Fitting an antibody to a GNAT family acetyltransferase

A protein surface that mixes aromatic rings with charged and polar side chains poses a double problem. A binder must cover the rings closely while replacing the water it strips from the polar groups. Our target, a GNAT family acetyltransferase from an unclassified Geomicrobium, offers such a surface across helices and loops, and the binder is an antibody Fv. All structures and changes in binding described here are computed, not measured.

Target sequence: MKMTPIHNEDENEVITFLLASTWPFHRSVSSSDEEYRKVFQSFYMNRNNQAFWIENDAEKVGLLVIEDINDDIPFIDMRLAERFRGQGLGKQCLHWATDYIFQLPQKKYRIEGHTKVANIAMRKTFHACGYVKEGYFRDAWENSDGSLEDCLCYAFIRRDWGKDTPTPLPVDELPF

Starting design: VH: EVQLQQSGPELVQPGASVKISCKTSGYTFTNYNMHWVKQSHGKSLEWIGGIYLLINFISYKQSFKDKATLTVDKSSSTAYMELNSLTSEDSAVYYCATTELYYWGQGTLVTVSA VL: DILLTQSPAILSVSPGERVSFSCRASQSVRNDLHWFQQRINGSPRLLIEYASYLASGIPSRFSGSGSGTDFTLTINSVESEDIADYYCQQDYTPPWTFGSGTKLEIK

Predicted structure:
Amino acid sequence: MKMTPIHNEDENEVITFLLASTWPFHRSVSSSDEEYRKVFQSFYMNRNNQAFWIENDAEKVGLLVIEDINDDIPFIDMRLAERFRGQGLGKQCLHWATDYIFQLPQKKYRIEGHTKVANIAMRKTFHACGYVKEGYFRDAWENSDGSLEDCLCYAFIRRDWGKDTPTPLPVDELPF
Amino acid sequence: EVQLQQSGPELVQPGASVKISCKTSGYTFTNYNMHWVKQSHGKSLEWIGGIYLLINFISYKQSFKDKATLTVDKSSSTAYMELNSLTSEDSAVYYCATTELYYWGQGTLVTVSA
Amino acid sequence: DILLTQSPAILSVSPGERVSFSCRASQSVRNDLHWFQQRINGSPRLLIEYASYLASGIPSRFSGSGSGTDFTLTINSVESEDIADYYCQQDYTPPWTFGSGTKLEIK
């Protein structure tokens, strides 16, 4: 598995990739070339983000974005094309992204990822990579039709990086 | 379980070179840093440098930039440090350690004899 | 380079006593200050990371405190197996640096 940086020259290829699949668990989903060109500029080429092609066996299987890469707490957004889902590629990508972020010259101490409660595959991926479920947010995910869903926050702290088990949350030890 | 196994002791002459290996197991080698640390007899620990595999970057302490060369072999999960132009000041135990110095090798004694 | 000054150079205590090790940084390292134990003929072993977090498998008699420039490692009841050299280390900014160490002896 290999991560290849995305540049402005990749706009058409990224949009073609986005239009070729459905994205039930991601924000900014459209069937419109015009809308995806706006998303390409505002999200994939945003100067506070870093975007990559996810490649496996010389094939572009997905997109990885590290959001807020210049801030203290980056966020991970990742997606795989439909035919590549359920094959363990998400776990490999999340491991790579975690290690990449913690190797950045500006030292990072925490990484976050948010997902819908219904996104079982992504929840399993976070868990398998040692991310800790730190938050449950009621009505925090607005769908394109205006409906609201619950959202989860998973996080990885630098203190756990390179270790076998994550630091436990002391939640049950707190009265409030 | 994470293990770092270093190559054995080296007895070398002044002016020679030595290459120390650090073979790793129990984690994904290609995604992590490897650091090297020097400890002269009766002295403190001194960081030599680290290799950051995913950003393709090597950081050296300035005093070691012309002394040490850090490399890796991803296919064998092995890190290397080569020390050149050896003098008696290079006689020490050299350690490899993983990211954040959490796991350490057993150390490699290098003795430079006149 | 950030200089870490450890004091004293040698601590000599009786079993069961409380002992504290001092480490002072020449400039702030925030909480990126770590403590290591090295027994004779052994590799360094991480005890405390990020000033105050106990590393996995380390006995609870060890604790750490401080931030910025002044840091303390404490053993609340010294045992014979604690005979070792103790080092502080910073990784806030390169080059990473170690203190000169404090040797713990048991009377």

Numbering runs sequentially along each chain. Antibody residues are marked heavy or light, and all others belong to the target. At the start, heavy CDR-H2 lies against Trp96, Asp99, Tyr100 and Gln103, while CDR-H3 reaches Arg158, Trp161 and Lys163. The light chain meets Lys107, Tyr109, Arg159 and Lys163.

The first candidate is heavy L54I + light Y50N, and its predicted affinity sinks far below that of the starting design. Heavy Leu54 normally nestles among Trp96, Asp99, Tyr100 and Gln103, while light Tyr50, in CDR-L2, rests against Tyr109 and Arg159. One swap moves a branch point and the other removes a ring. The model cannot place this variant reliably, so neither swap can be singled out.

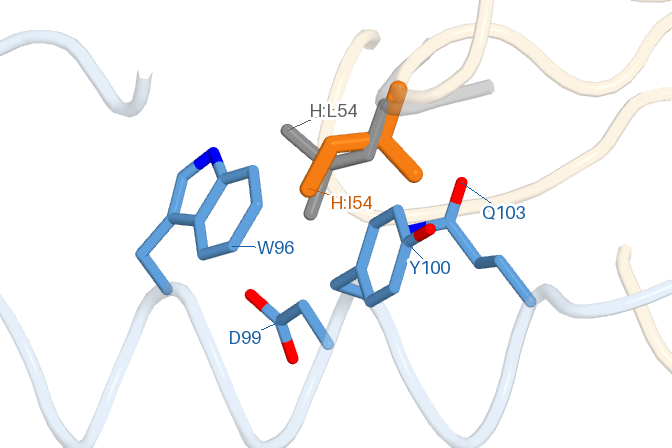
Heavy L54I beside Trp96, Asp99, Tyr100 and Gln103, with the old side chain gray, the new one orange and the target's residues blue. In every panel, a dashed line is a polar contact in that particular model; the discussion ignores those that don't recur across predictions.

Heavy Y32L + heavy I55L is predicted to bind about as tightly as the best design so far, which remains the starting one. Heavy position 32, in CDR-H1, makes no lasting contact with either side chain. Heavy Leu55 touches Tyr100 and Gln103 just as isoleucine does, so exchanging these hydrocarbons apparently offers nothing new.

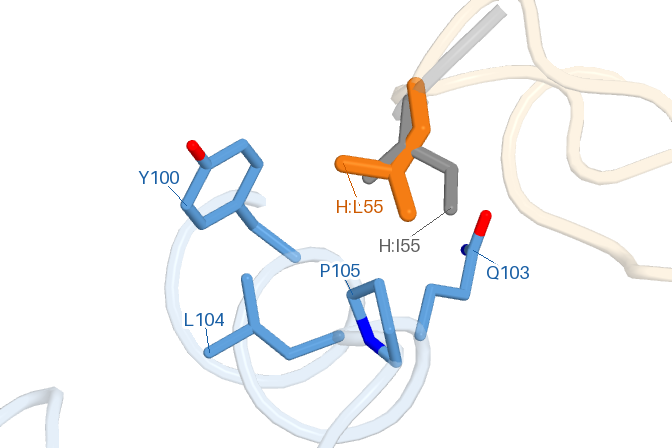
Heavy I55L near Tyr100, Gln103, Leu104 and Pro105.

Heavy Y32E + light Y53G looks, in the model, like a much worse binder, and no dependable complex emerges. Glycine removes the CDR-L2 side chain that leans on Arg159 and loosens the backbone. Glutamate adds a charge at a position without a steady partner. Either could be responsible, and both are discarded.

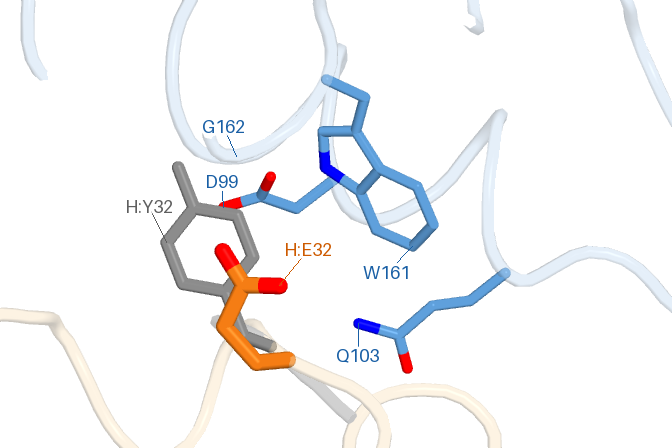
Heavy Y32E near Asp99, Gln103, Trp161 and Gly162.

With the starting design still the baseline, light Y50H lowers predicted affinity sharply. The tyrosine's contacts with Tyr109 and Arg159 give way to an uncertain binding arrangement, and this time a single swap is responsible. Histidine is aromatic but smaller and more polar, which suggests that the broad tyrosine ring matters, perhaps as a face for the arginine to lie against.

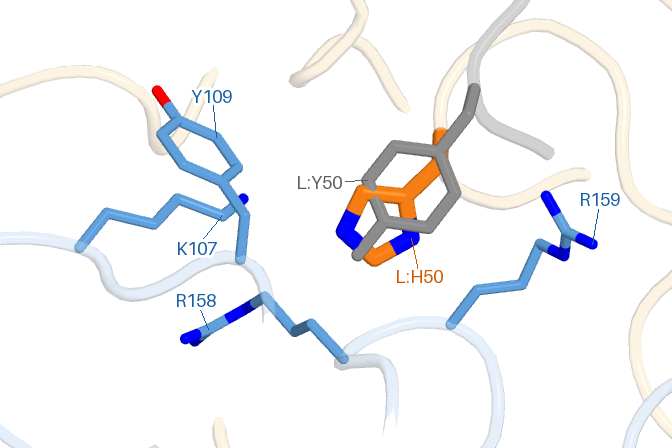
Light Y50H near Lys107, Tyr109, Arg158 and Arg159.

Light Y50L + light Y53N is predicted to be far looser as well. Both rings flanking Arg159 disappear, and the model again settles on no trustworthy complex. The effects cannot be separated here, but every candidate lacking light Tyr50 has fared badly, whether the replacement is polar, aromatic or aliphatic.

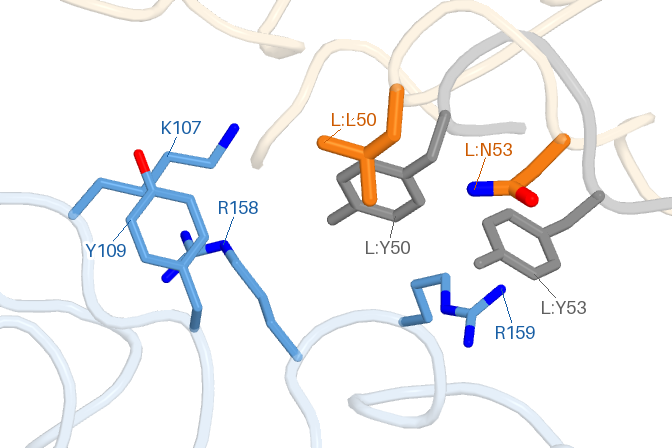
Light Y50L + light Y53N near Lys107, Tyr109, Arg158 and Arg159.

For heavy Y103R + light E49D, computed affinity stays roughly level, and neither swap is kept. Heavy Tyr103 only grazes Gly162, Lys163 and Asp164, and arginine finds no steady partner there. In the framework, the shorter light Asp49 gives up contact with Arg159 but preserves the salt bridge to Lys163, plausibly the more useful interaction.

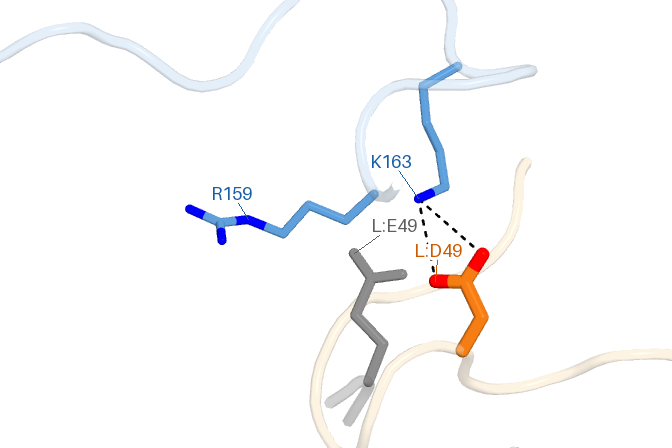
Light E49D near Arg159 and Lys163.

Taken alone, heavy I55T is predicted to bind more tightly than the best design so far, and it takes over that role. Threonine keeps isoleucine's contacts with Tyr100 and Gln103, reaches Leu104, and hydrogen bonds to the backbone of Gln103. Nearby, heavy Phe57 gains contact with Pro105, while light Glu49 loses its touch on Arg159. The likely lesson is that a hydroxyl can satisfy backbone near the end of a helix, which neither isoleucine nor leucine can do with its side chain.

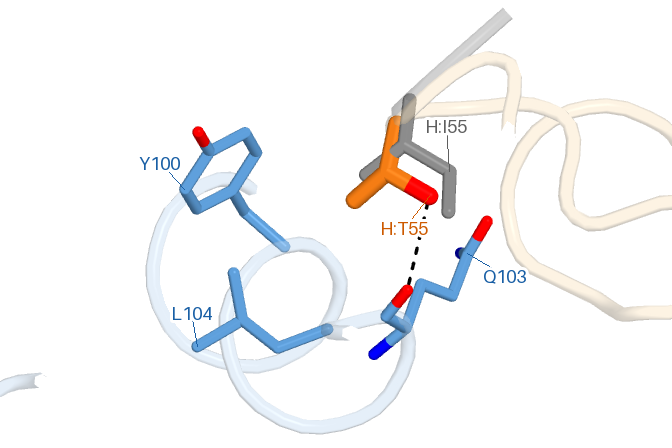
Heavy I55T beside Tyr100, Gln103 and Leu104.

Heavy N33P + heavy Y102R looks like a better binder in the model, and both swaps are carried forward. Heavy Asn33 only brushes Gln103 and Trp161, whereas proline sits against both. In CDR-H3, heavy Arg102 retains the tyrosine's contact with Lys163 and adds a hydrogen bond to the backbone of Trp161, despite bringing positive charges together. Heavy Thr30 also gains a backbone hydrogen bond to Gln103. Closer fit and new bonds may outweigh the repulsion, though the credit cannot be divided.

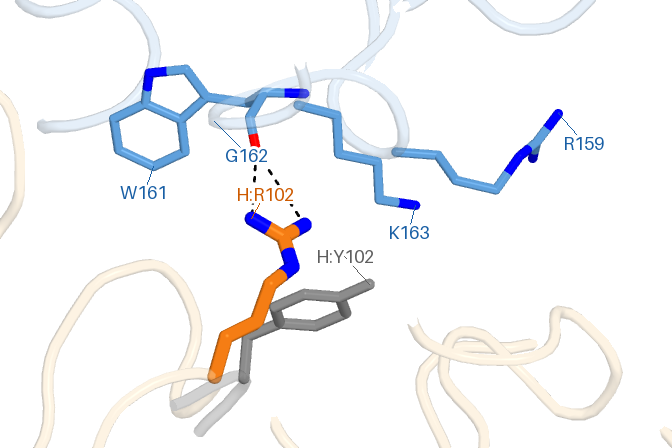
Heavy Y102R near Arg159, Trp161, Gly162 and Lys163.

Against this new baseline, heavy N31S + heavy Y32H raises predicted affinity, and the pair joins the best design so far. Where heavy Asn31 merely touches Asp99, serine hydrogen bonds to it, and the backbone bond to Gln103 survives. Heavy Tyr32 by now contacts Trp161 and Gly162, and histidine keeps only the tryptophan. A small hydroxyl facing a carboxylate is an attractive explanation, but the serine is not tested alone.

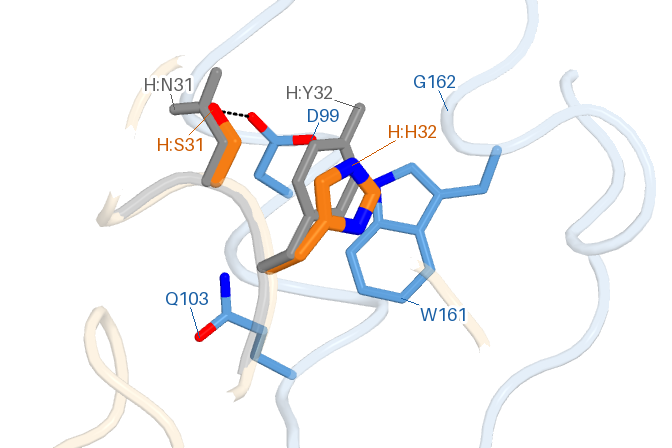
Heavy N31S + heavy Y32H near Asp99, Gln103, Trp161 and Gly162.

Heavy H32L + heavy L53P comes out as probably looser in the prediction and is set aside. Leucine still meets Trp161, as histidine does. Heavy Pro53, however, loses the leucine's backbone hydrogen bond to Gln103 and scarcely reaches that residue, while heavy Pro33 also slips off it. Proline has no backbone NH and constrains the loop, so it may disturb the fit around Gln103.

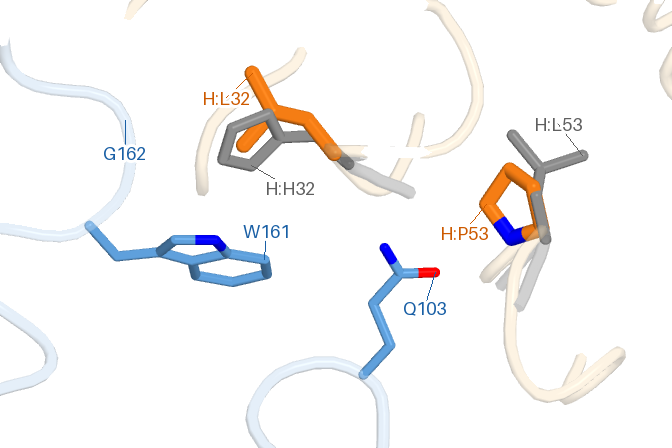
Heavy H32L + heavy L53P near Gln103, Trp161 and Gly162.

The expected affinity of heavy Y52D + heavy F57H falls below that of the best design so far. These CDR-H2 positions still touch Gln103 and Pro105 respectively, so the contacts alone do not explain the drop. Smaller, more polar side chains may simply cover these uncharged partners less well.

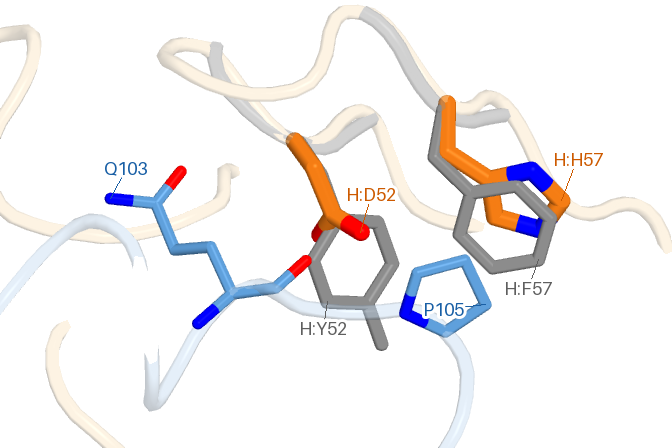
Heavy Y52D + heavy F57H beside Gln103 and Pro105.

Heavy P33M + heavy Y52E is predicted to bind far less tightly. Methionine barely reaches Gln103, which proline fits against, while glutamate keeps the tyrosine's contact with it. Both candidates with an acid at heavy position 52 lose ground, possibly because a carboxylate is costly to bury, but each carries a second swap.

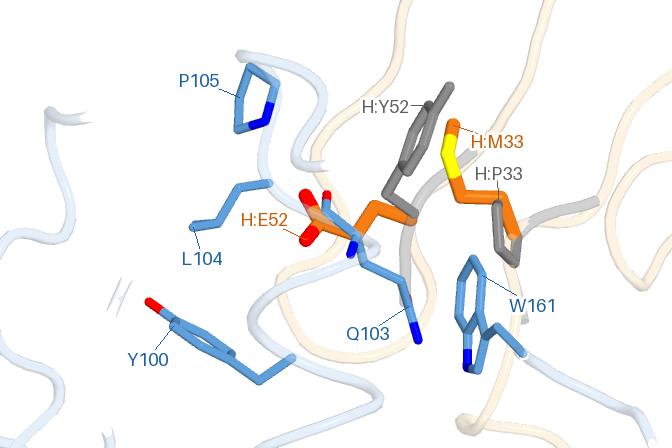
Heavy P33M + heavy Y52E near Tyr100, Gln103, Leu104, Pro105 and Trp161.

Light Y53N looks like neither a better nor a worse binder in the model, so the tyrosine stays. In the current design it both lies against Arg159 and hydrogen bonds to it. Asparagine keeps just the bond, which seems sufficient and which glycine could not supply. This points toward light Y50L as the cause of the earlier paired loss, although the heavy chain has since changed.

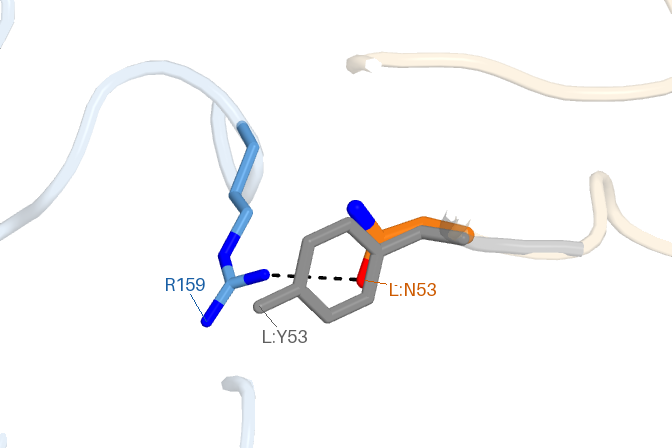
Light Y53N beside Arg159.

Relative to the best design so far, heavy S31E + heavy L54I lowers predicted affinity and is not adopted. Heavy Ile54 preserves the leucine's contacts. Heavy Glu31 gains a hydrogen bond to His95, and heavy Arg102 gains one to the backbone of Arg159, but the serine's bond to Asp99 gives way to neighboring negative charges. Repulsion is the likelier cause, though a poorer isoleucine fit cannot be excluded.

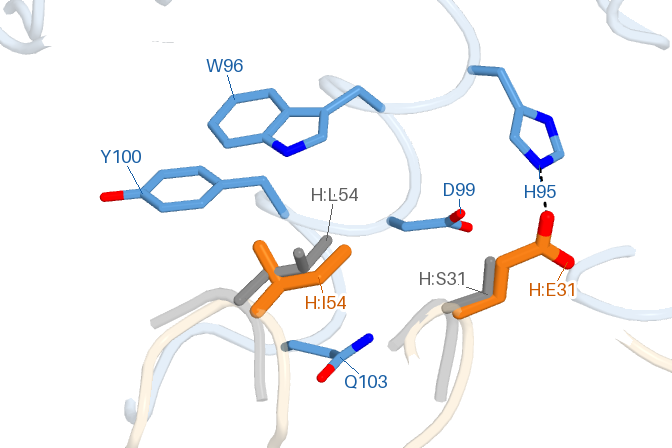
Heavy S31E + heavy L54I near His95, Trp96, Asp99, Tyr100 and Gln103.

The best design overall therefore carries heavy N31S + Y32H + N33P + I55T + Y102R, with the light chain unchanged. It is predicted to bind far better than the start, through a confidently modelled interface.

Final design: VH: EVQLQQSGPELVQPGASVKISCKTSGYTFTSHPMHWVKQSHGKSLEWIGGIYLLTNFISYKQSFKDKATLTVDKSSSTAYMELNSLTSEDSAVYYCATTELRYWGQGTLVTVSA VL: DILLTQSPAILSVSPGERVSFSCRASQSVRNDLHWFQQRINGSPRLLIEYASYLASGIPSRFSGSGSGTDFTLTINSVESEDIADYYCQQDYTPPWTFGSGTKLEIK

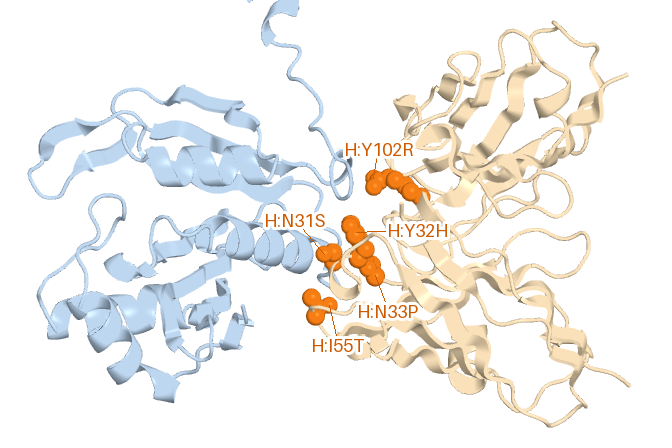
The whole final complex, with the target pale blue, the binder pale orange and side chains that differ from the start as orange spheres.

The predictions favor a binder that closely surrounds Gln103, with backbone hydrogen bonds from heavy positions 30, 31, 53 and 54 and a threonine hydroxyl at heavy 55. The favored design also has a small hydrogen bond donor at heavy 31 for Asp99, proline at heavy 33, leucine at heavy 54 against Trp96 and Tyr100, and large rings at heavy 52 and 57. Heavy His32 and Arg102 engage Trp161.

Across the basic patch, the model favors tyrosine at light 50 and accepts either tyrosine or asparagine at light 53 for Arg159. Acids complete the interface, with heavy Glu100 facing Arg158, light Asp32 and Asp91 facing Lys107, and light Glu49 facing Lys163, although only the last is varied. The clearest thing to avoid is replacing light Tyr50. Paired swaps also caution against acids at heavy 31, 32 or 52, methionine at heavy 33, proline at heavy 53 and glycine at light 53.